Recognition of a YCII-related domain by a nanobody

A lone arginine, borne on a strand, stood out in the otherwise helical site considered here on a YCII-related domain-containing protein. The binder was a nanobody of 126 residues, and both chains were numbered sequentially, without an antibody numbering scheme.

Target sequence: MFIANLKYKKSLEEVNKVLESHLEYLDKYYKKGKFICSGRRFFPEMGGIILFNSDNLEEAKKIMYEDPFYTEEIADYEIIEFEAKIYDEKFSDFLISK

Starting nanobody: QVQLQESGGGLVQAGGSLRLSCAASGNIFGFLVMGWYRQAPGKERELVASITYIGNANYADSVKGRFTISRDNAKNTVYLQMNSLKPEDTAVYYCAASSIYSYNLVNFGADKYDYWGQGTQVTVSS

Predicted complex (target, then binder):
């Protein structure tokens, strides 16, 4: 399971110019069942978070590099892989079945 | 501070048309879902239509084919074109906006909306 930690490197005005394209990209991967949750990061600075599933780190990077926020240089991306080992039962539907 | 202002309500004869507008103002990071709700006297507020930032729309069964929701993201404005109006459409119509996004609006309930307008009256006479 992966987290993309996005750090904005442009103003919110510049972010808003790309926002429609970014939301279309998010909709694509939500419909594919890969994206679980995303939103604004407020701390330590303004950015974004995407929680998602991918088969491996290579695919995870490929998915993130399709983001208009990546291709338009709106944000820097940190990709974190983790194991969802302890979770609320309501979260179980988002885990990849083995 | 976000504010929603409805306009375009009024009195119309059955079979007629109205176009509602709702302008959003204030510092917003995109209204990701906007919608129209209505409340008739003695009834609970009900969904009429909702629309995502990218234009995916959902409609109540009672208005499908008669009403069209649209939005202008540059103006932060949502519209409701109401055609073939019936006396049953008489209600106060409320604009609503959410910072939460969903690609599937079917289960996107009223509790997901953070901002509400004051409402505009629509009255359809027989």
């Amino acid at each position: 399971m992966f987290i993309a930690n996005l750090k904005y490197k442009k103003s919110l005005e510049e972010v808003n110019k790309v926002l429609e394209s970014h939301l279309e990209y998010l909709d694509k991967y939500y419909k594919k069942g890969k994206f679980i949750c995303s939103g604004r990061r407020f701390f330590p600075e303004m950015g974004g978070i995407i929680l998602f599933n991918s088969d491996n780190l290579e695919e995870a990077k490929k998915i993130m590099y399709e983001d208009p926020f990546y291709t338009e240089e709106i944000a820097d991306y940190e990709i974190i892989e983790f194991e969802a080992k302890i979770y609320d039962e309501k979260f179980s539907d988002f885990l990849i079945s083995k | 501070q976000v504010q929603l202002q409805e306009s375009g309500g009024g009195l119309v004869q059955a079979g007629g048309s109205l176009r509602l507008s709702c302008a959003a103002s204030g510092n917003i990071f995109g209204f990701l879902v906007m919608g129209w709700y209505r409340q008739a006297p003695g009834k609970e507020r009900e969904l009429v239509a909702s629309i995502t930032y990218i234009g995916n729309a959902n409609y109540a069964d009672s208005v499908k084919g008669r009403f069209t929701i649209s939005r202008d993201n540059a103006k932060n404005t949502v519209y409701l074109q109401m055609n073939s109006l019936k006396p049953e459409d008489t209600a106060v119509y409320y604009c609503a906006a959410s910072s939460i996004y969903s690609y599937n609006l079917v289960n996107f309930g009223a509790d997901k909306y953070d901002y509400w307008g004051q409402g505009t009256q629509v009255t359809v006479s027989s």

Every structure and outcome below came from computation, and none was measured at the bench. Each mutant was built on, and compared with, the best design so far, called the baseline. The starting nanobody could not be placed reliably on the target.

1. When I54T/Y101F was applied, binding was predicted to weaken. The substitutions made a CDR2 side chain more polar and removed a hydroxyl from CDR3. Neither complex was modelled with certainty, so no contact could explain the decline.

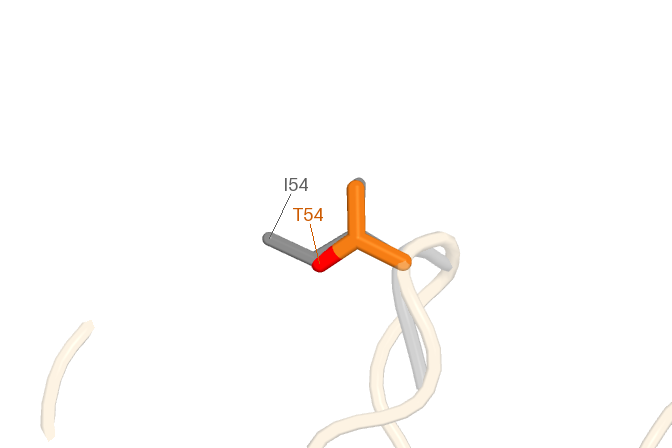
I54T, with the old binder laid onto the new pose and no target residue near enough to draw; close-ups show old side chains in gray, new ones in orange and target residues in blue. In every panel, a dashed line is a polar contact in that particular model; only those that persist from model to model count as bonds in the text.

2. The model suggested that L32P left affinity lower than before. Proline restricts the backbone and may have distorted CDR1, although the binder's placement remained too uncertain to tell.

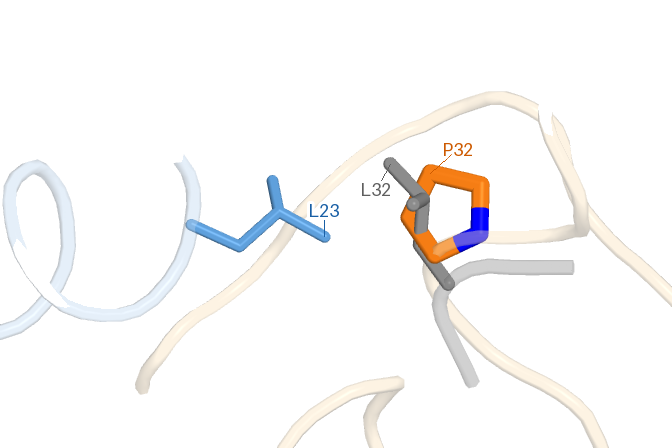
L32P with target Leu23.

3. Y53F/Y103I, compared with the baseline, produced roughly equivalent predicted binding. CDR2 kept an aromatic ring while CDR3 lost one. With the pose unresolved, this said little about either position, and the starting design remained the baseline.

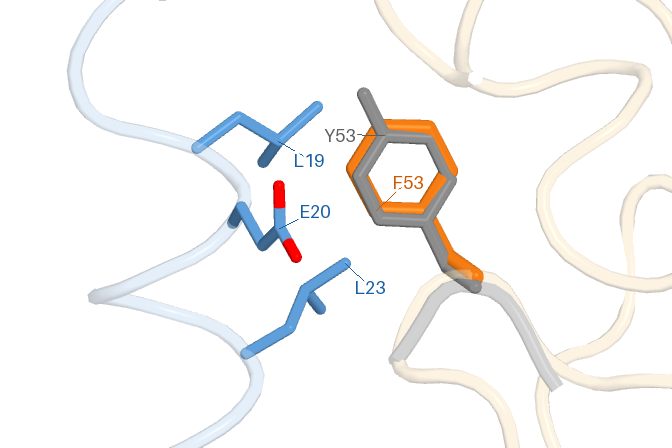
Y53F with target Leu19, Glu20 and Leu23.

4. With I100V, binding was expected to strengthen, and this mutant became the baseline. The complex could now be modelled with confidence, yet Val100 in CDR3 made no consistent contact with the target. Any benefit of the shorter side chain was presumably indirect, perhaps through the shape of the loop.

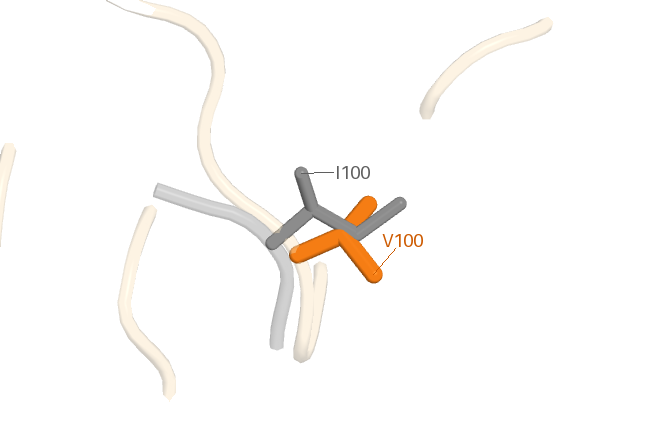
I100V, with no target residue near enough to draw.

5. The model put the affinity of L32N/Y53L far below that of the baseline. Binder Leu32 had rested against target Leu23, and binder Tyr53 against Glu20 and Leu23. The mutant lost its defined pose, possibly because both substitutions disturbed the nonpolar cover over the same target leucine.

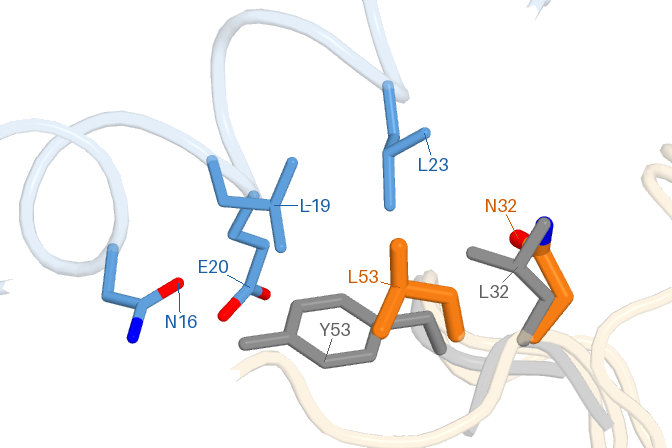
L32N/Y53L laid onto the earlier design's pose, with target Asn16, Leu19, Glu20 and Leu23.

6. G55K/L105A produced much tighter predicted binding, and both substitutions were carried forward. Gly55 in CDR2 had made no lasting contact, whereas Lys55 formed a salt bridge with target Glu20. CDR3 position 105 had no stable contact as leucine or alanine. The charge pair was a plausible source of the gain on this acidic helix, but neither substitution was tested alone.

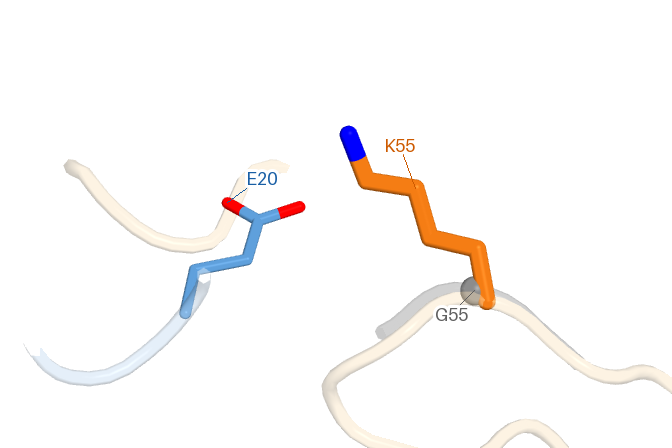
G55K with target Glu20.

7. When S99E was introduced, binding was predicted to persist about unchanged, and the baseline was retained. Ser99 in CDR3 had not engaged the target, and Glu99 only grazed target Arg40. The charges were complementary, but so marginal an approach apparently added little.

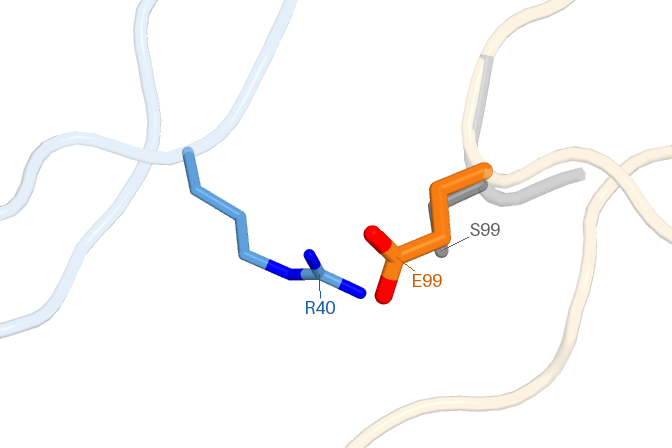
S99E with target Arg40.

8. The model suggested that I28H/Y53V left affinity far lower. Binder Ile28 had lain against target Leu12 and hydrogen-bonded through its backbone to Asn16; His28 kept neither contact. Binder Tyr53 had spanned target Leu19, Glu20 and Leu23, whereas valine reached only Leu23. The Lys55 salt bridge also disappeared, so the damage extended beyond the substituted positions.

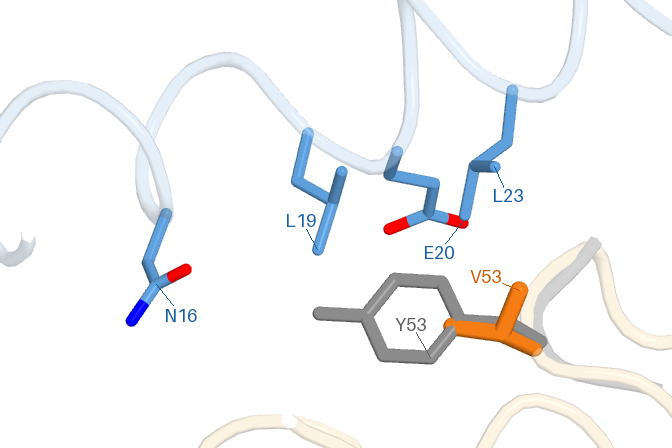
Y53V with target Asn16, Leu19, Glu20 and Leu23.

9. F29N gave looser predicted binding than the baseline. Phe29 in CDR1 had covered target Leu12, Val15, Asn16, Leu19 and Arg40, and asparagine retained only Arg40. This largely nonpolar patch seemed to need a broad hydrophobic surface that a small amide could not supply.

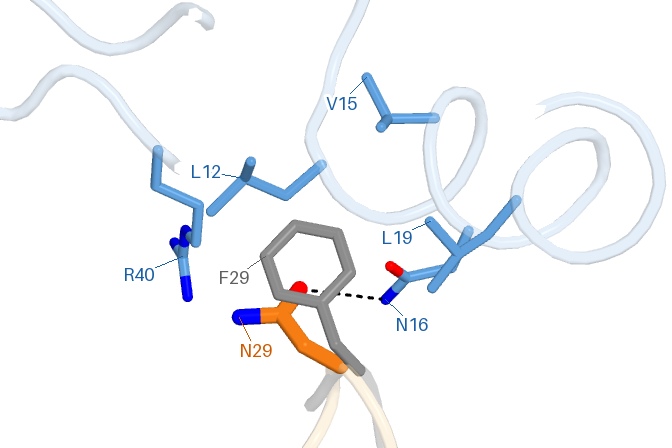
F29N with target Leu12, Val15, Asn16, Leu19 and Arg40.

10. With I28L/I54L, binding was expected to weaken sharply. Binder Leu54 still met target Leu23, Glu24 and Asp27, as isoleucine had. Binder Leu28, however, lost the contacts with Leu12 and Asn16, and the Lys55 salt bridge broke. Both substitutions merely moved a side-chain branch, suggesting that shape mattered as well as hydrophobicity at one or both positions.

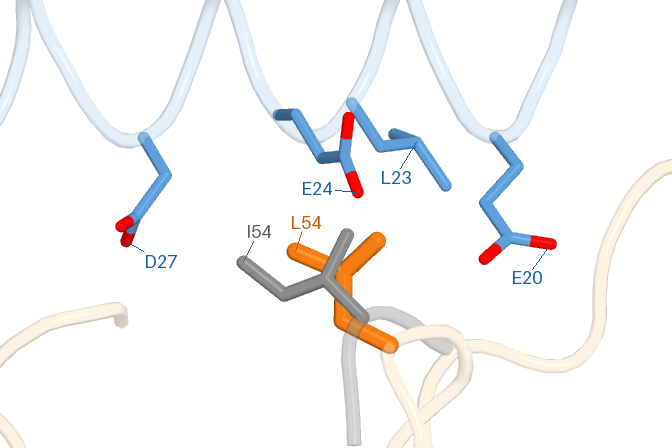
I54L with target Glu20, Leu23, Glu24 and Asp27.

11. The model indicated that Y53I greatly reduced affinity. Isoleucine kept target Leu23 but gave up Leu19 and Glu20. Elsewhere, binder Phe29 left target Val15, and framework Asn73 lost its hydrogen bond to Glu20. This single substitution implied that the tyrosine both covered the helix and helped to seat neighbouring parts of the binder.

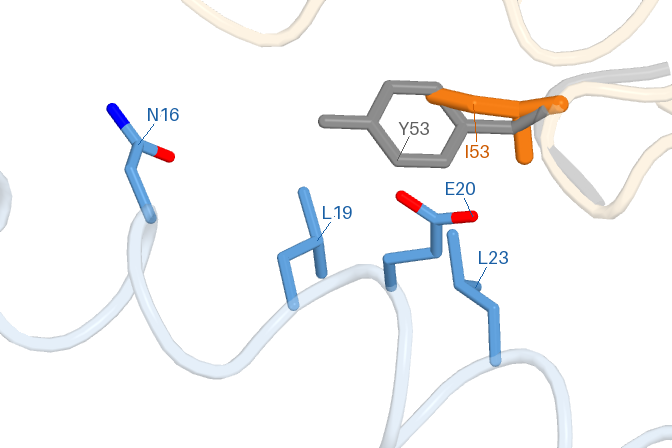
Y53I with target Asn16, Leu19, Glu20 and Leu23.

12. N58D/Y101Q produced tighter predicted binding, and the pair entered the baseline. Neither position 58 in CDR2 nor position 101 in CDR3 touched the target consistently, before or after, and binder Phe29 lost its contact with Val15. The contacts therefore did not explain the gain.

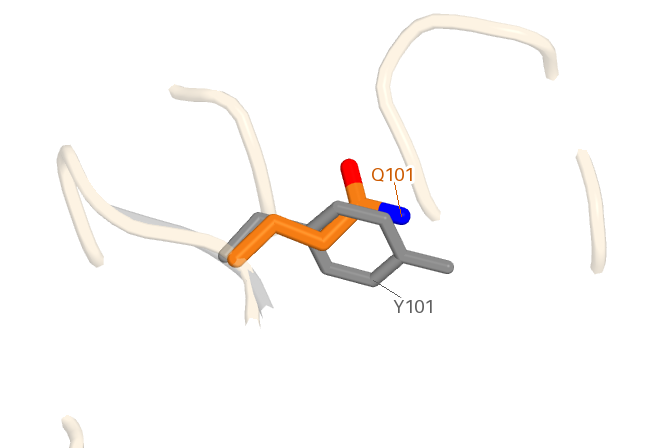
Y101Q, with no target residue near enough to draw.

13. When I54A was applied, binding was predicted to weaken. Alanine still touched target Leu23 and Glu24 but no longer reached Asp27. Binder Asn56 gained a hydrogen bond to that aspartate, which apparently did not repay the loss of nonpolar bulk.

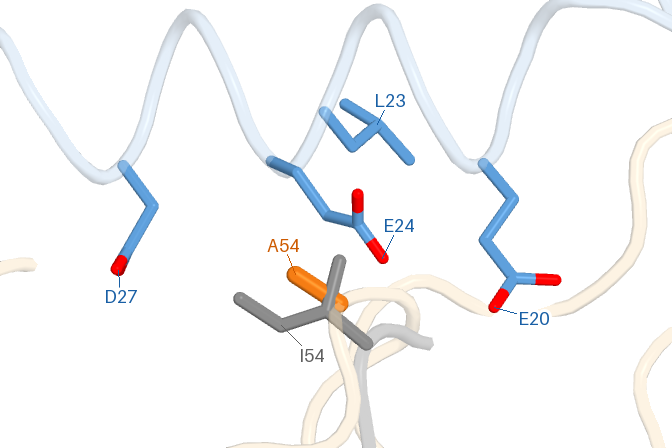
I54A with target Glu20, Leu23, Glu24 and Asp27.

14. The model suggested that I28Y/Y103F left affinity far below the baseline. Binder Ile28 had made its backbone hydrogen bond to target Asn16, while Tyr103 in CDR3 had lain against Asp27 and Tyr30 and hydrogen-bonded to Asp27. The mutant could not be positioned reliably. Either the added bulk at 28 or the missing hydroxyl at 103 could have been responsible.

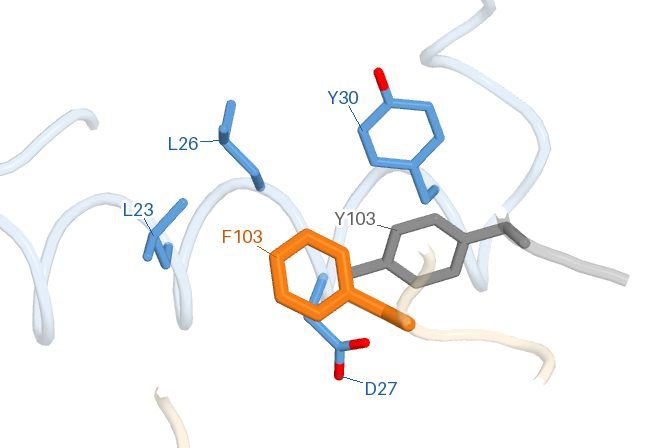
Y103F laid onto the earlier design's pose, with target Leu23, Leu26, Asp27 and Tyr30.

15. Y53L/I54T resulted in much looser predicted binding. Binder Thr54 kept the contacts with target Leu23, Glu24 and Asp27 and added a hydrogen bond to Asp27. Binder Leu53 held Glu20 and Leu23 but missed Leu19, and the Lys55 salt bridge was lost. As with I54A, a new bond to Asp27 seemed insufficient to offset other losses.

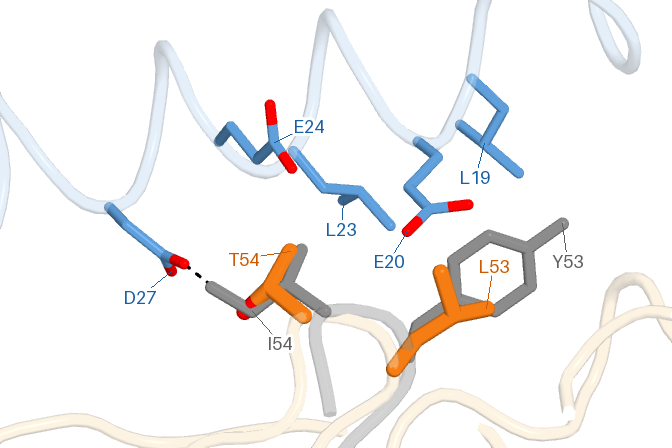
Y53L/I54T with target Leu19, Glu20, Leu23, Glu24 and Asp27.

16. With L32G, binding was expected to weaken greatly. Removing the side chain that had met target Leu23 left the binder without a dependable pose. Together with the proline and asparagine mutants, this suggested that binder Leu32 supplied important hydrophobic contact, supported CDR1, or both.

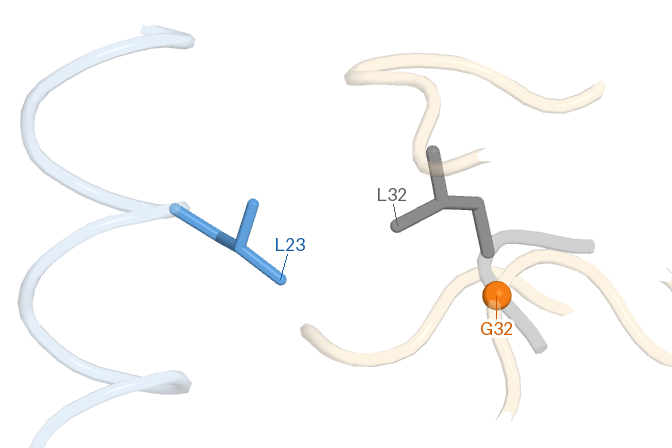
L32G with target Leu23.

17. The model placed the affinity of G30A/Y53H far below that of the baseline. Binder position 30 had no persistent contact as glycine or alanine. His53 kept target Glu20 and Leu23 but lost Leu19. The Ile28 backbone bond to target Asn16 vanished, as did the bonds from binder Lys55 and Asn73 to Glu20. The smaller ring may have fitted poorly, or alanine may have strained CDR1.

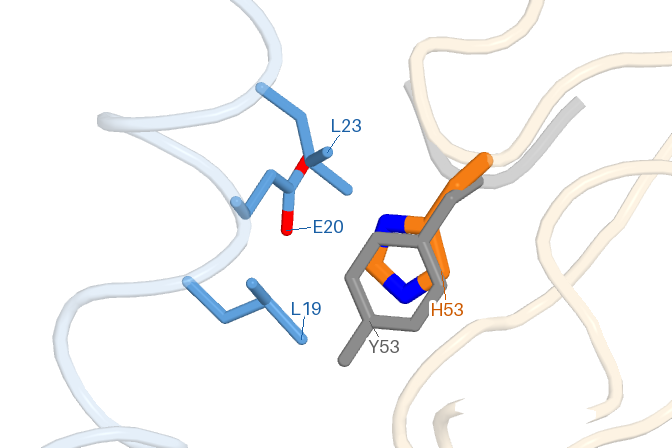
Y53H with target Leu19, Glu20 and Leu23.

The best design overall was mutant 12, carrying G55K/N58D/I100V/Y101Q/L105A. It was predicted to bind far better than the starting nanobody, with a confidently modelled interface.

Final nanobody: QVQLQESGGGLVQAGGSLRLSCAASGNIFGFLVMGWYRQAPGKERELVASITYIKNADYADSVKGRFTISRDNAKNTVYLQMNSLKPEDTAVYYCAASSVQSYNAVNFGADKYDYWGQGTQVTVSS

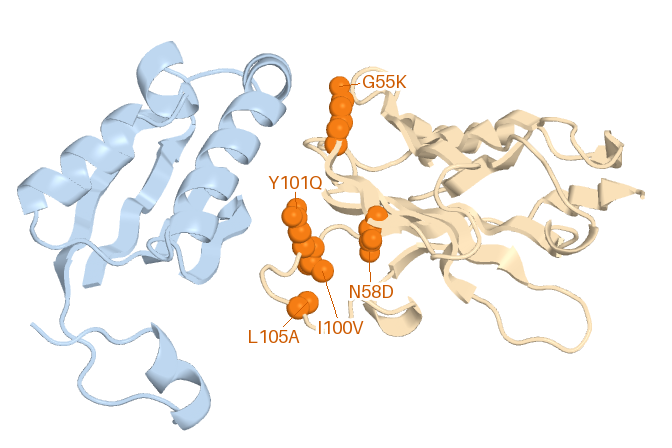
The final complex, with the target in pale blue, the binder in pale orange and the side chains that differ from the start as orange spheres.

The predictions favored a binder that covered the target's helical leucines with well-fitted hydrophobic side chains. Binder Leu32, Tyr53 and Ile54 converged on target Leu23. Position 53 appeared to need a large aromatic ring that also reached Leu19, and position 54 more bulk than alanine. Binder Phe29 covered target Leu12, Asn16, Leu19 and Arg40, beside the backbone bond from Ile28 to Asn16. Polar partners served the target's acids: binder Lys55 and Asn73 for Glu20, and Tyr103 for Asp27, with its ring also against target Tyr30.

The predictions disfavored small or polar replacements at binder positions 29 and 32, proline at 32, and aliphatic residues at 53. Every mutant that replaced Ile28 also fared far worse, although each carried a second substitution. A new hydrogen bond or a glancing approach between opposite charges was not enough for a predicted gain, and the improvements all came at positions with no established contact, leaving the hydrophobic side chains at the centre of the interface in place.